The target was a bacterial addiction module antitoxin.

Target sequence: MTTISRFDVSEFLDDDELVAEYLTAAMDDENPDVFIGALGDVAKARGIAEIAKASGLGRESLYKSLRGGSKARFETLHKIVQTLGLKMTIVANGPSS

Starting antibody Fv, numbered sequentially along each chain: VH: QVQLPESGPRLVKPSETLSLTCSVSGESITSRRSYWTWIRQHPGKGLEWIGNIRYNGKTEYSPSLKTRLTISIDTSKNQFYLRLNSATAADTAVYYCAREQILALSSGALLLIIAVWGQGTTVTVSS VL: DIVMTQSPLSLPVTPGEPASISCRSSQSLLYKFSLNLLDWYLQKPGQSPQLLIYLASNRASGVPDRFSGSGSGTYFTLKISRVEAEDVGVYYCMQGLELPLTFGQGTKVEIK

Computed backbone of the complex, before any changes:
């Protein structure tokens, strides 16, 4: 039998503080597909149809934007983040970061 | 600082129900970042995971204990509970409550670790 | 169930010397993103277990850097570069990949 994760951690993606930490951590990776994938996980946990309705984006546009390797515009990703009730913040790196 | 004292009867007769309480302090038991967990340690032996519960009542149980096991939660008292029916001498152990806490990693993974343990309480199943 | 096997089960040590404990799992503990779901705990005499190492190689908060973890897949090692008297106790590995969570038998480290 192949190795299987013991639980589906997506159930934790309904906690806004954890979602913010998750997306922030994913943004630290040099590969933008990590952040896009994490954002896709959050959108699926919250409901793609609800995100599309609240953001004014089409469902197909959301799927394309959140697919790994997508070239989604920043304005699209920013709109999705805002629709999730989140705010992007830029913080200066310290000397030890 | 999170503390997880265990309490309950230290002596249980065979065939009776083993019941323990974990009182959570320093954090709300309704935290959505945690599973609240029971683990036991048999005399002179290693550790055995029993099961866990989340704030919403969802449980996961060890398959070896599942048919006798109930874990429950009372958010108003900030407590969670272990009930193990039909106790036998094999259930004699030190029982710990613990917190499994979620971590968000920059790799885009979510993981659980067990960082906080209670002090443990010894339960003896004997005539 | 994933079986966790530790070696040695008893490890007498001299303070100042290095120590090494191995842990083998019956299945690969490799998870997504190249993560190994293997944790190390120390239970000092009269205390409850405390987390030392998570995800094979990450030290928990407050753990001295003389402790290090390594390994991948089915074989893992905990090393203490210079043992101190406060390091005595029983060391356990644990797999976090599937339920039930399972522990090694423990390695008792004591001063000779």
């Amino acid at each position: 039998m192949t190795t299987i994760s013991r639980f589906d951690v997506s159930e934790f993606l309904d906690d806004d503080e954890l979602v913010a930490e998750y997306l922030t951590a994913a943004m630290d990776d040099e590969n933008p597909d990590v952040f896009i994938g994490a954002l896709g996980d959050v959108a699926k946990a919250r409901g793609i149809a609800e995100i599309a309705k609240a953001s004014g984006l089409g469902r197909e546009s959301l799927y394309k934007s959140l697919r790994g390797g997508s070239k989604a515009r920043f304005e699209t990703l920013h709109k999705i983040v805002q629709t999730l009730g989140l705010k992007m913040t830029i913080v200066a790196n310290g000397p030890s970061s | 600082q999170v503390q997880l004292p265990e309490s309950g009867p230290r002596l249980v007769k065979p065939s009776e129900t083993l019941s323990l309480t974990c009182s959570v302090s320093g954090e709300s038991i309704t935290s959505r970042r945690s599973y609240w967990t029971w683990i036991r340690q048999h005399p002179g032996k290693g550790l055995e995971w029993i099961g866990n519960i989340r704030y919403n009542g969802k449980t996961e149980y060890s398959p070896s204990l599942k048919t006798r096991l109930t874990i429950s939660i009372d958010t108003s008292k900030n407590q969670f509970y272990l009930r193990l029916n039909s106790a036998t001498a094999a259930d004699t152990a030190v029982y710990y409550c613990a917190r499994e806490q979620i971590l968000a990693l920059s790799s885009g993974a979510l993981l659980l670790i067990i960082a906080v343990w209670g002090q443990g309480t010894t339960v003896t199943v004997s005539s | 169930d994933i079986v966790m096997t530790q070696s040695p089960l008893s490890l007498p040590v001299t303070p100042g010397e290095p120590a090494s404990i191995s842990c083998r799992s019956s299945q690969s503990l490799l998870y997504k993103f190249s993560l190994n779901l293997l944790d190390w705990y120390l239970q000092k005499p009269g205390q409850s277990p405390q987390l030392l190492i998570y995800l094979a190689s990450n030290r928990a908060s407050g753990v001295p850097d003389r402790f290090s973890g390594s390994g991948s897949g089915t074989y893992f090692t905990l090393k203490i570069s210079r043992v101190e008297a406060e390091d005595v106790g029983v060391y356990y590995c644990m797999q976090g990949l599937e339920l039930p969570l399972t522990f090694g038998q423990g390695t008792k480290v004591e001063i000779k």

All structures and effects on binding described here came from computation rather than experiment.

The first design changed L to I at position H:110 (H: and L: mark the antibody's heavy and light chains; target residues have no prefix). By the model, it was less likely to bind than the starting antibody. The leucine, in CDR-H3, had rested against V9 and Y22, whereas the variant could not be placed reliably. Branching nearer the backbone may have fitted these helical residues poorly.

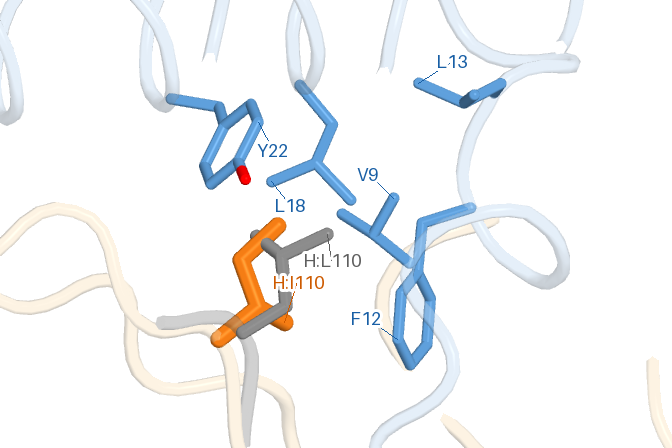
L to I at position H:110 beside V9, F12, L18 and Y22, with the old side chain gray, the new one orange and target residues blue. Throughout, dashed lines are the polar contacts of just the one model drawn; the discussion ignores those that don't recur across predictions.

Pairing A to I at position H:104 with L to Q at position H:110 also lowered the predicted likelihood of binding. H:A104 had lain against E21, and no dependable complex emerged after the change. A polar amide may have been unwelcome beside V9 and Y22, although the larger isoleucine could also have contributed.

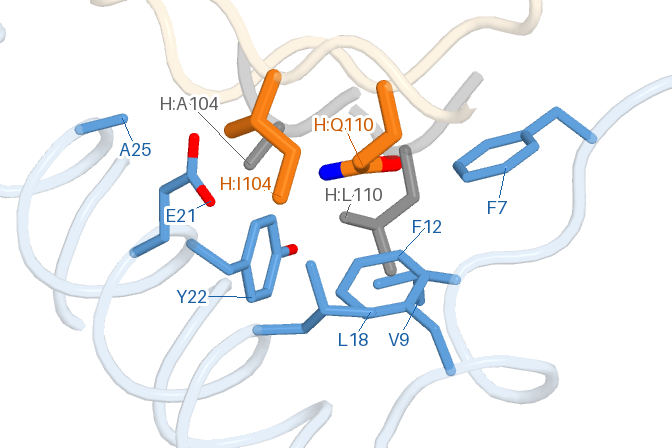
A to I at position H:104 and L to Q at position H:110, near V9, E21 and Y22.

Two other CDR-H3 substitutions, I to A at position H:102 and L to V at position H:105, made the antibody more likely to bind, by the model. H:A102 kept contact with F12 but gave up L18, while position H:105 still only grazed A25. Elsewhere, H:R32 gained a salt bridge to D14 and H:L112 reached F12. Smaller side chains perhaps let the loops settle differently. Both substitutions were carried forward.

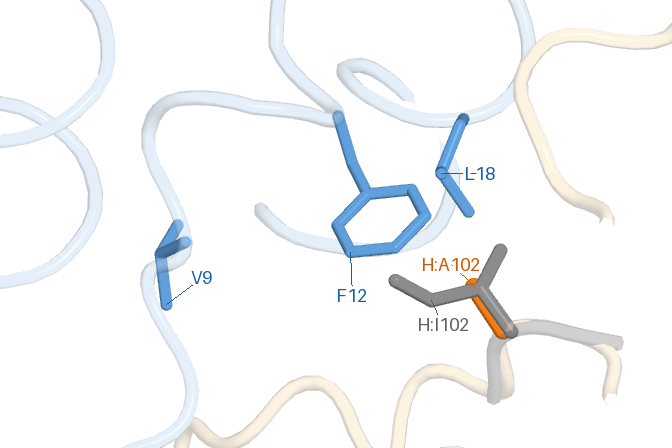
I to A at position H:102, with V9, F12 and L18.

With R to F at position H:33 and R to K at position H:54, the model judged binding far less likely than for the best design so far. In CDR-H1, H:R33 had paired with E21 and touched L18; in CDR-H2, H:R54 had hydrogen-bonded to the E11 backbone. The new arrangement was uncertain, but phenylalanine cannot form a salt bridge, and lysine offers fewer hydrogen-bond donors than arginine.

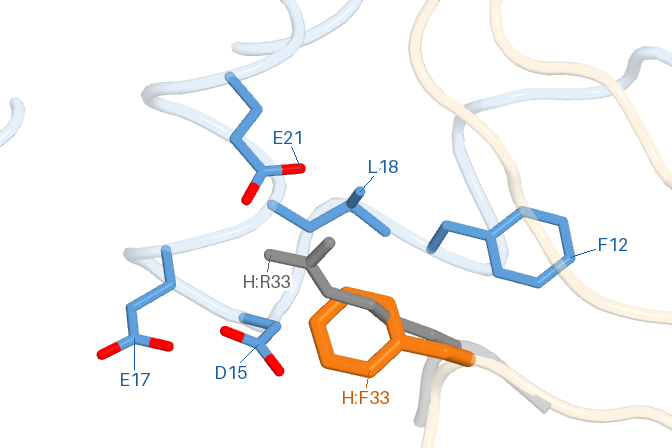
R to F at position H:33, near D15, E17, L18 and E21.

S to G at position H:107, together with L to I at position L:99, left the modelled chance of binding about the same. Glycine, like serine, merely skimmed D29 and V34. In CDR-L3, L:I99 met R6 where leucine had brushed T3, and H:E60 gained a salt bridge to R6. The added contacts brought no evident benefit.

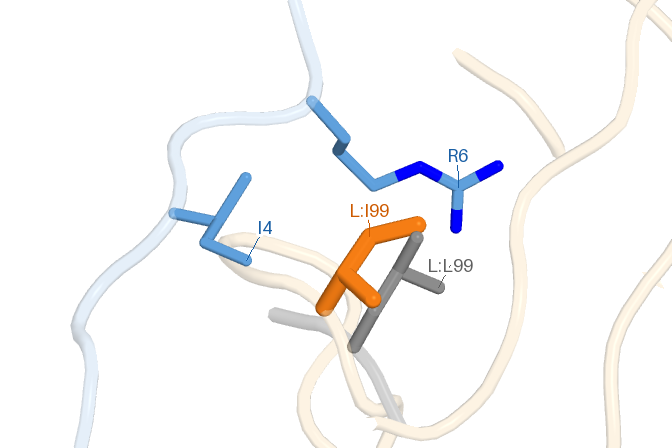
L to I at position L:99, beside I4 and R6.

A design carrying Y to L at position H:35 and A to P at position H:104 was predicted to be about as likely to bind as the best design so far. H:L35 preserved packing against F12 but lost the tyrosine's hydrogen bond to E11. Proline added L18 to alanine's contacts with E21 and Y22, and the H:L112 backbone hydrogen-bonded to R6. Gains and losses may have cancelled.

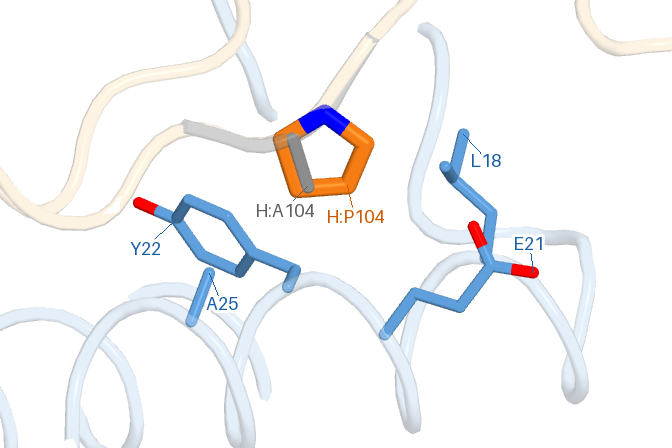
A to P at position H:104, with L18, E21, Y22 and A25.

Combining R to H at position H:32 with Y to L at position H:35 made no appreciable difference to the prediction. Histidine stayed against D15 without the salt bridge to D14, leucine again retained F12 without bonding to E11, and H:L110 picked up L13. The lost polar contacts therefore seemed dispensable here. None of these neutral designs was adopted.

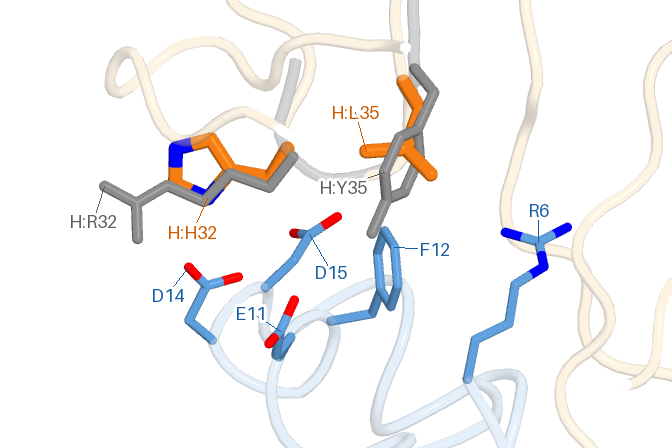
R to H at position H:32 and Y to L at position H:35, near E11, F12, D14 and D15.

The next design introduced A to F at position H:109, L to W at position H:110 and E to Y at position L:98. Binding became far less likely in the model, which found no trustworthy arrangement. H:L110 had nestled among F7, V9, L18 and Y22, while H:A109 and L:E98 had been peripheral. Tryptophan may have overfilled that hydrophobic site, though any of the new rings could have interfered.

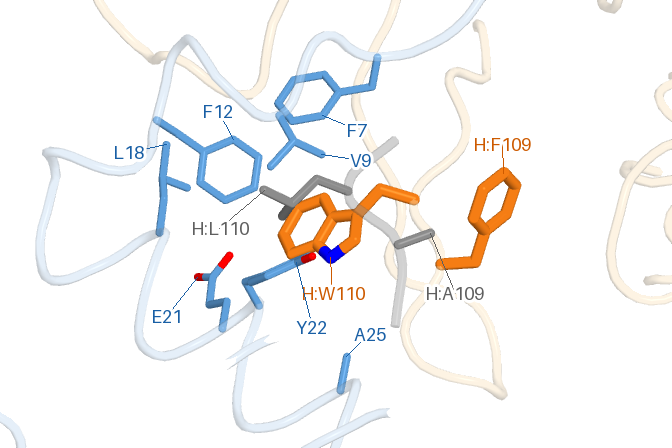
A to F at position H:109 and L to W at position H:110, with F7, V9, L18 and Y22.

The predicted likelihood of binding fell sharply with R to F at position H:54 and A to N at position H:104. Arginine had hydrogen-bonded to the E11 backbone, and alanine had fitted against E21 and Y22. Without a reliable structure the cause remained open, but phenylalanine was plausibly a poor partner for acidic E11.

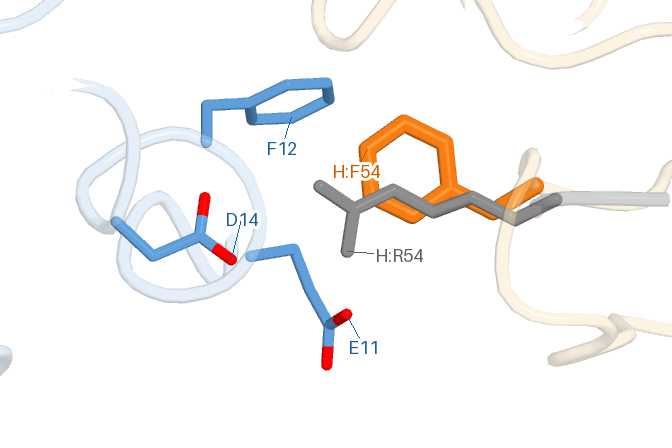
R to F at position H:54, beside E11, F12 and D14.

On its own, L to F at position H:110 gave an antibody that the model found more likely to bind. The ring kept L18 and Y22 and engaged F12 in place of F7 and V9. Salt bridges formed from H:R54 to E11 and from H:E60 to R6, while H:Y35 lost its bond to E11 and H:L112 its packing with F7 and F12. A flat ring of moderate size apparently suited this partly aromatic patch, and it was retained.

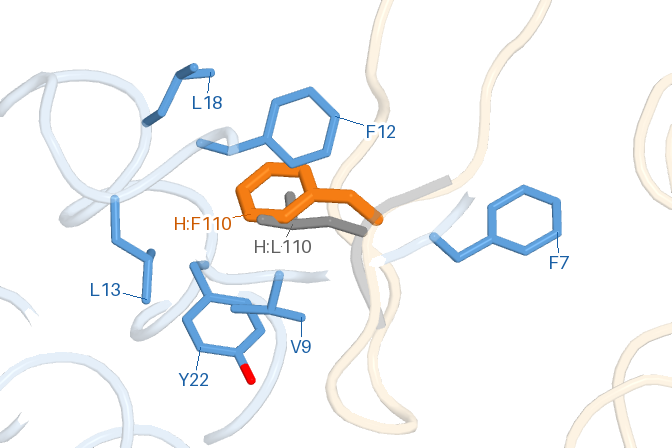
L to F at position H:110, among F7, V9, F12, L18 and Y22.

R to K at position H:33, Y to W at position H:55 and L to A at position H:112 together made binding less likely, by the model. Lysine preserved the salt bridge to E21, tryptophan found no lasting partner, and alanine lay against F7. H:R32 traded packing with D15 for a hydrogen bond to the E11 backbone. The cost may have arisen indirectly, as H:Y35 parted from F12 and H:E60 from R6.

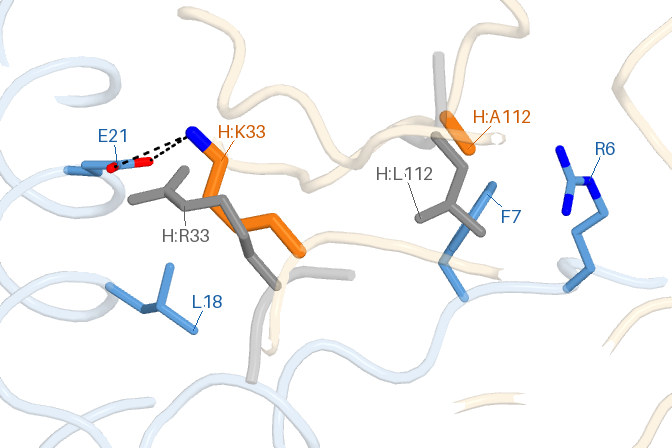
R to K at position H:33 and L to A at position H:112, with R6, F7, L18 and E21.

After F to I at position H:110 and L to E at position H:112, the antibody was predicted to be much less likely to bind. It lacked the ring that had joined F12, L18 and Y22, and its placement was unresolved. Isoleucine had already been unfavorable there, and a charge near F7 may have compounded the loss despite the nearby R6.

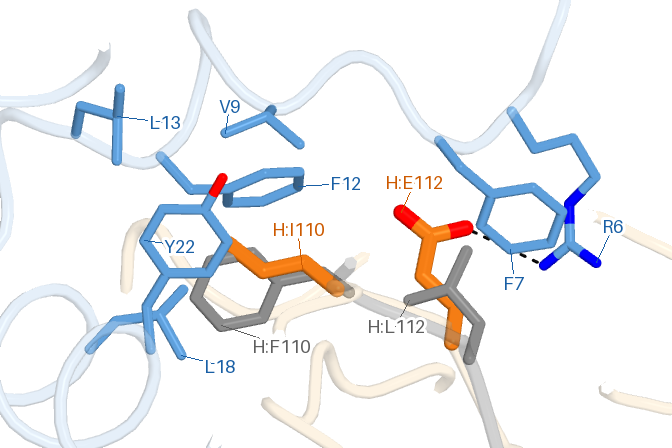
F to I at position H:110 and L to E at position H:112, near R6, F7, F12, L18 and Y22.

The single substitution L to I at position L:97 left the computed likelihood of binding essentially unchanged and was not kept. Both isomers only brushed F7, so their difference in shape probably mattered little.

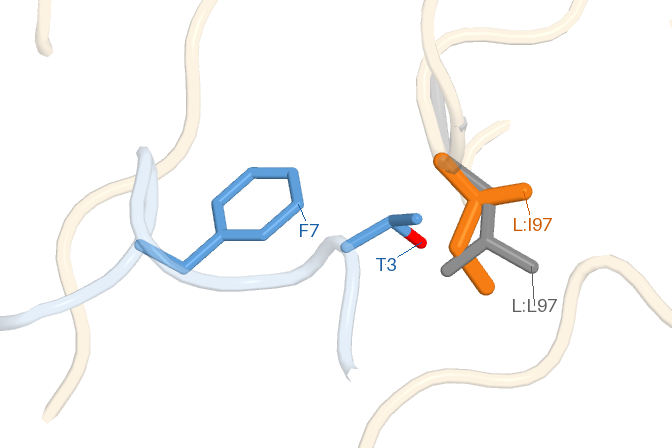
L to I at position L:97, beside T3 and F7.

A design with L to P at position H:112 and L to Y at position L:97 was less likely to bind in the model. Proline settled against F7, which leucine had only skimmed, and tyrosine stayed at the margin. New hydrogen bonds linked H:R32 to E11 and L:G96 to R6, but H:R32 left D15, H:Y35 left F12 and H:E60 lost its salt bridge. Closer contact with F7 again seemed insufficient compensation.

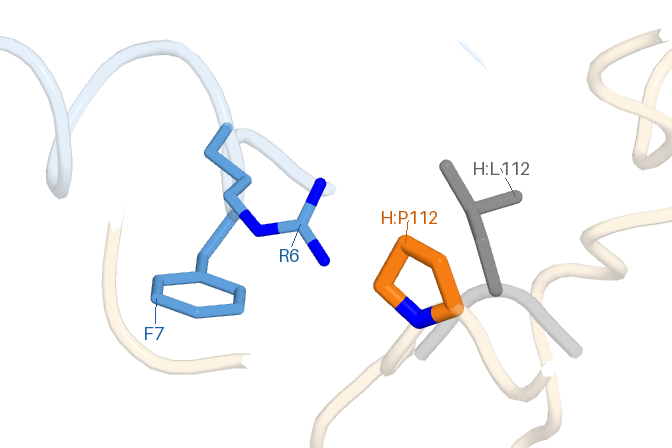
L to P at position H:112, with R6 and F7.

S to P at position H:106 and S to A at position H:107 raised the predicted likelihood of binding, and both entered the best design so far. Proline extended serine's contact with D28 to include D29, while position H:107 remained loosely beside D29 and V34. Proline may also have stiffened the CDR-H3 tip, although its effect was not separated from alanine's.

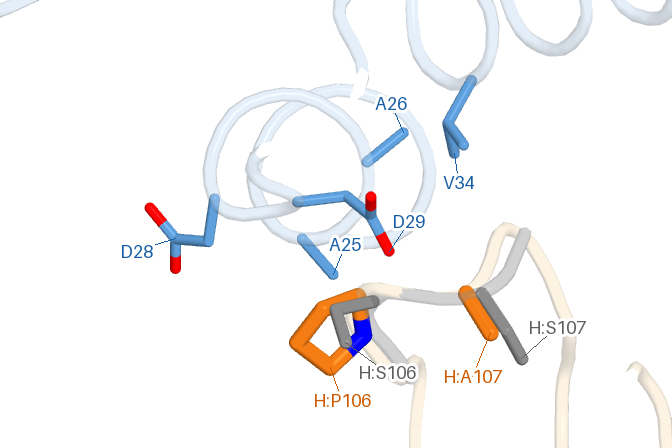
S to P at position H:106 and S to A at position H:107, near D28, D29 and V34.

Next came Y to L at position H:35, F to K at position H:110 and L to I at position H:111. The model rated this design far less likely to bind and yielded no convincing complex. H:Y35 had touched F12, and H:L111 had touched F7. Suspicion fell mainly on lysine, which would have buried a charge where phenylalanine met V9, F12, L18 and Y22.

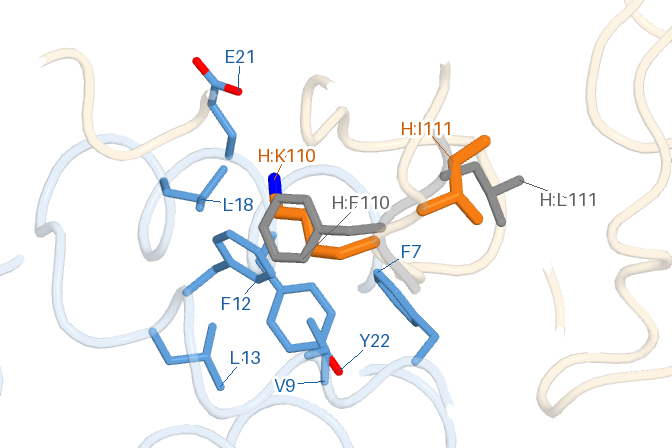
F to K at position H:110 and L to I at position H:111, with F7, V9, F12, L18 and Y22.

L to I at position H:111, Y to F at position L:31 and F to K at position L:33 made binding more likely, by the model, and all were kept. H:I111 eased away from F7, while in CDR-L1 L:F31 maintained the tyrosine's packing against it. Neither residue at L:33 made a persistent target contact. These contacts did not explain the gain.

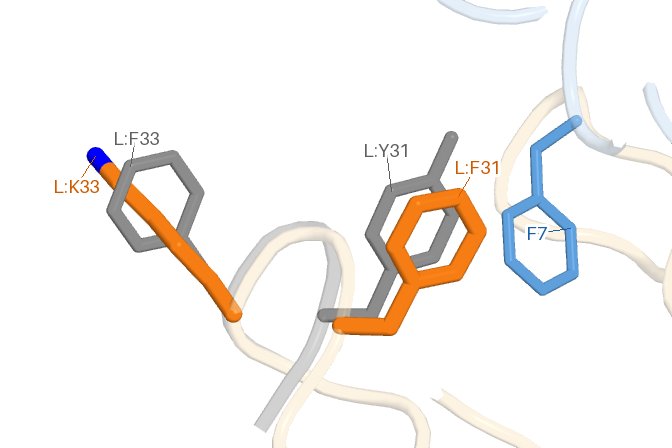
Y to F at position L:31 and F to K at position L:33, shown with F7.

That design was the best overall, and by the model it was far more likely to bind than the starting antibody. It had acquired H:A102, H:V105, H:P106, H:A107, H:F110, H:I111, L:F31 and L:K33.

Final sequence: VH: QVQLPESGPRLVKPSETLSLTCSVSGESITSRRSYWTWIRQHPGKGLEWIGNIRYNGKTEYSPSLKTRLTISIDTSKNQFYLRLNSATAADTAVYYCAREQALAVPAGAFILIIAVWGQGTTVTVSS VL: DIVMTQSPLSLPVTPGEPASISCRSSQSLLFKKSLNLLDWYLQKPGQSPQLLIYLASNRASGVPDRFSGSGSGTYFTLKISRVEAEDVGVYYCMQGLELPLTFGQGTKVEIK

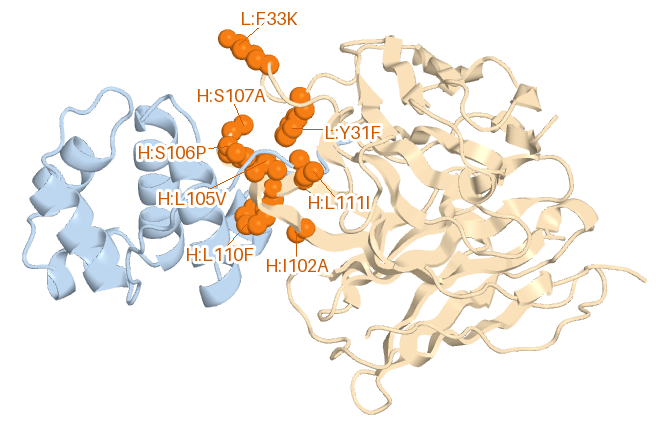
The final complex, with the target pale blue, the antibody pale orange and side chains that differ from the start as orange spheres.

For this target, the predictions favored a hydrophobic center surrounded by complementary charges. The clearest preference was for phenylalanine at H:110, against V9, F12, L18 and Y22. Around it, H:Y35 and a small H:A102 covered F12, L:F31 and L:L37 covered F7, and the H:G108 backbone hydrogen-bonded to Y22. Basic side chains met the target's acids, H:R33 at E17 and E21 and both H:R54 and H:K58 at E11, while acidic H:E60 and H:E100 held R6. Near D28 and D29, the pair H:P106 and H:A107 was preferred to two serines.

The predictions disfavored isoleucine at H:110. On the weaker evidence of combined substitutions, they also argued against glutamine, lysine or tryptophan there, against phenylalanine in place of H:R33 or H:R54, and against replacing H:L112 with alanine, proline or glutamate.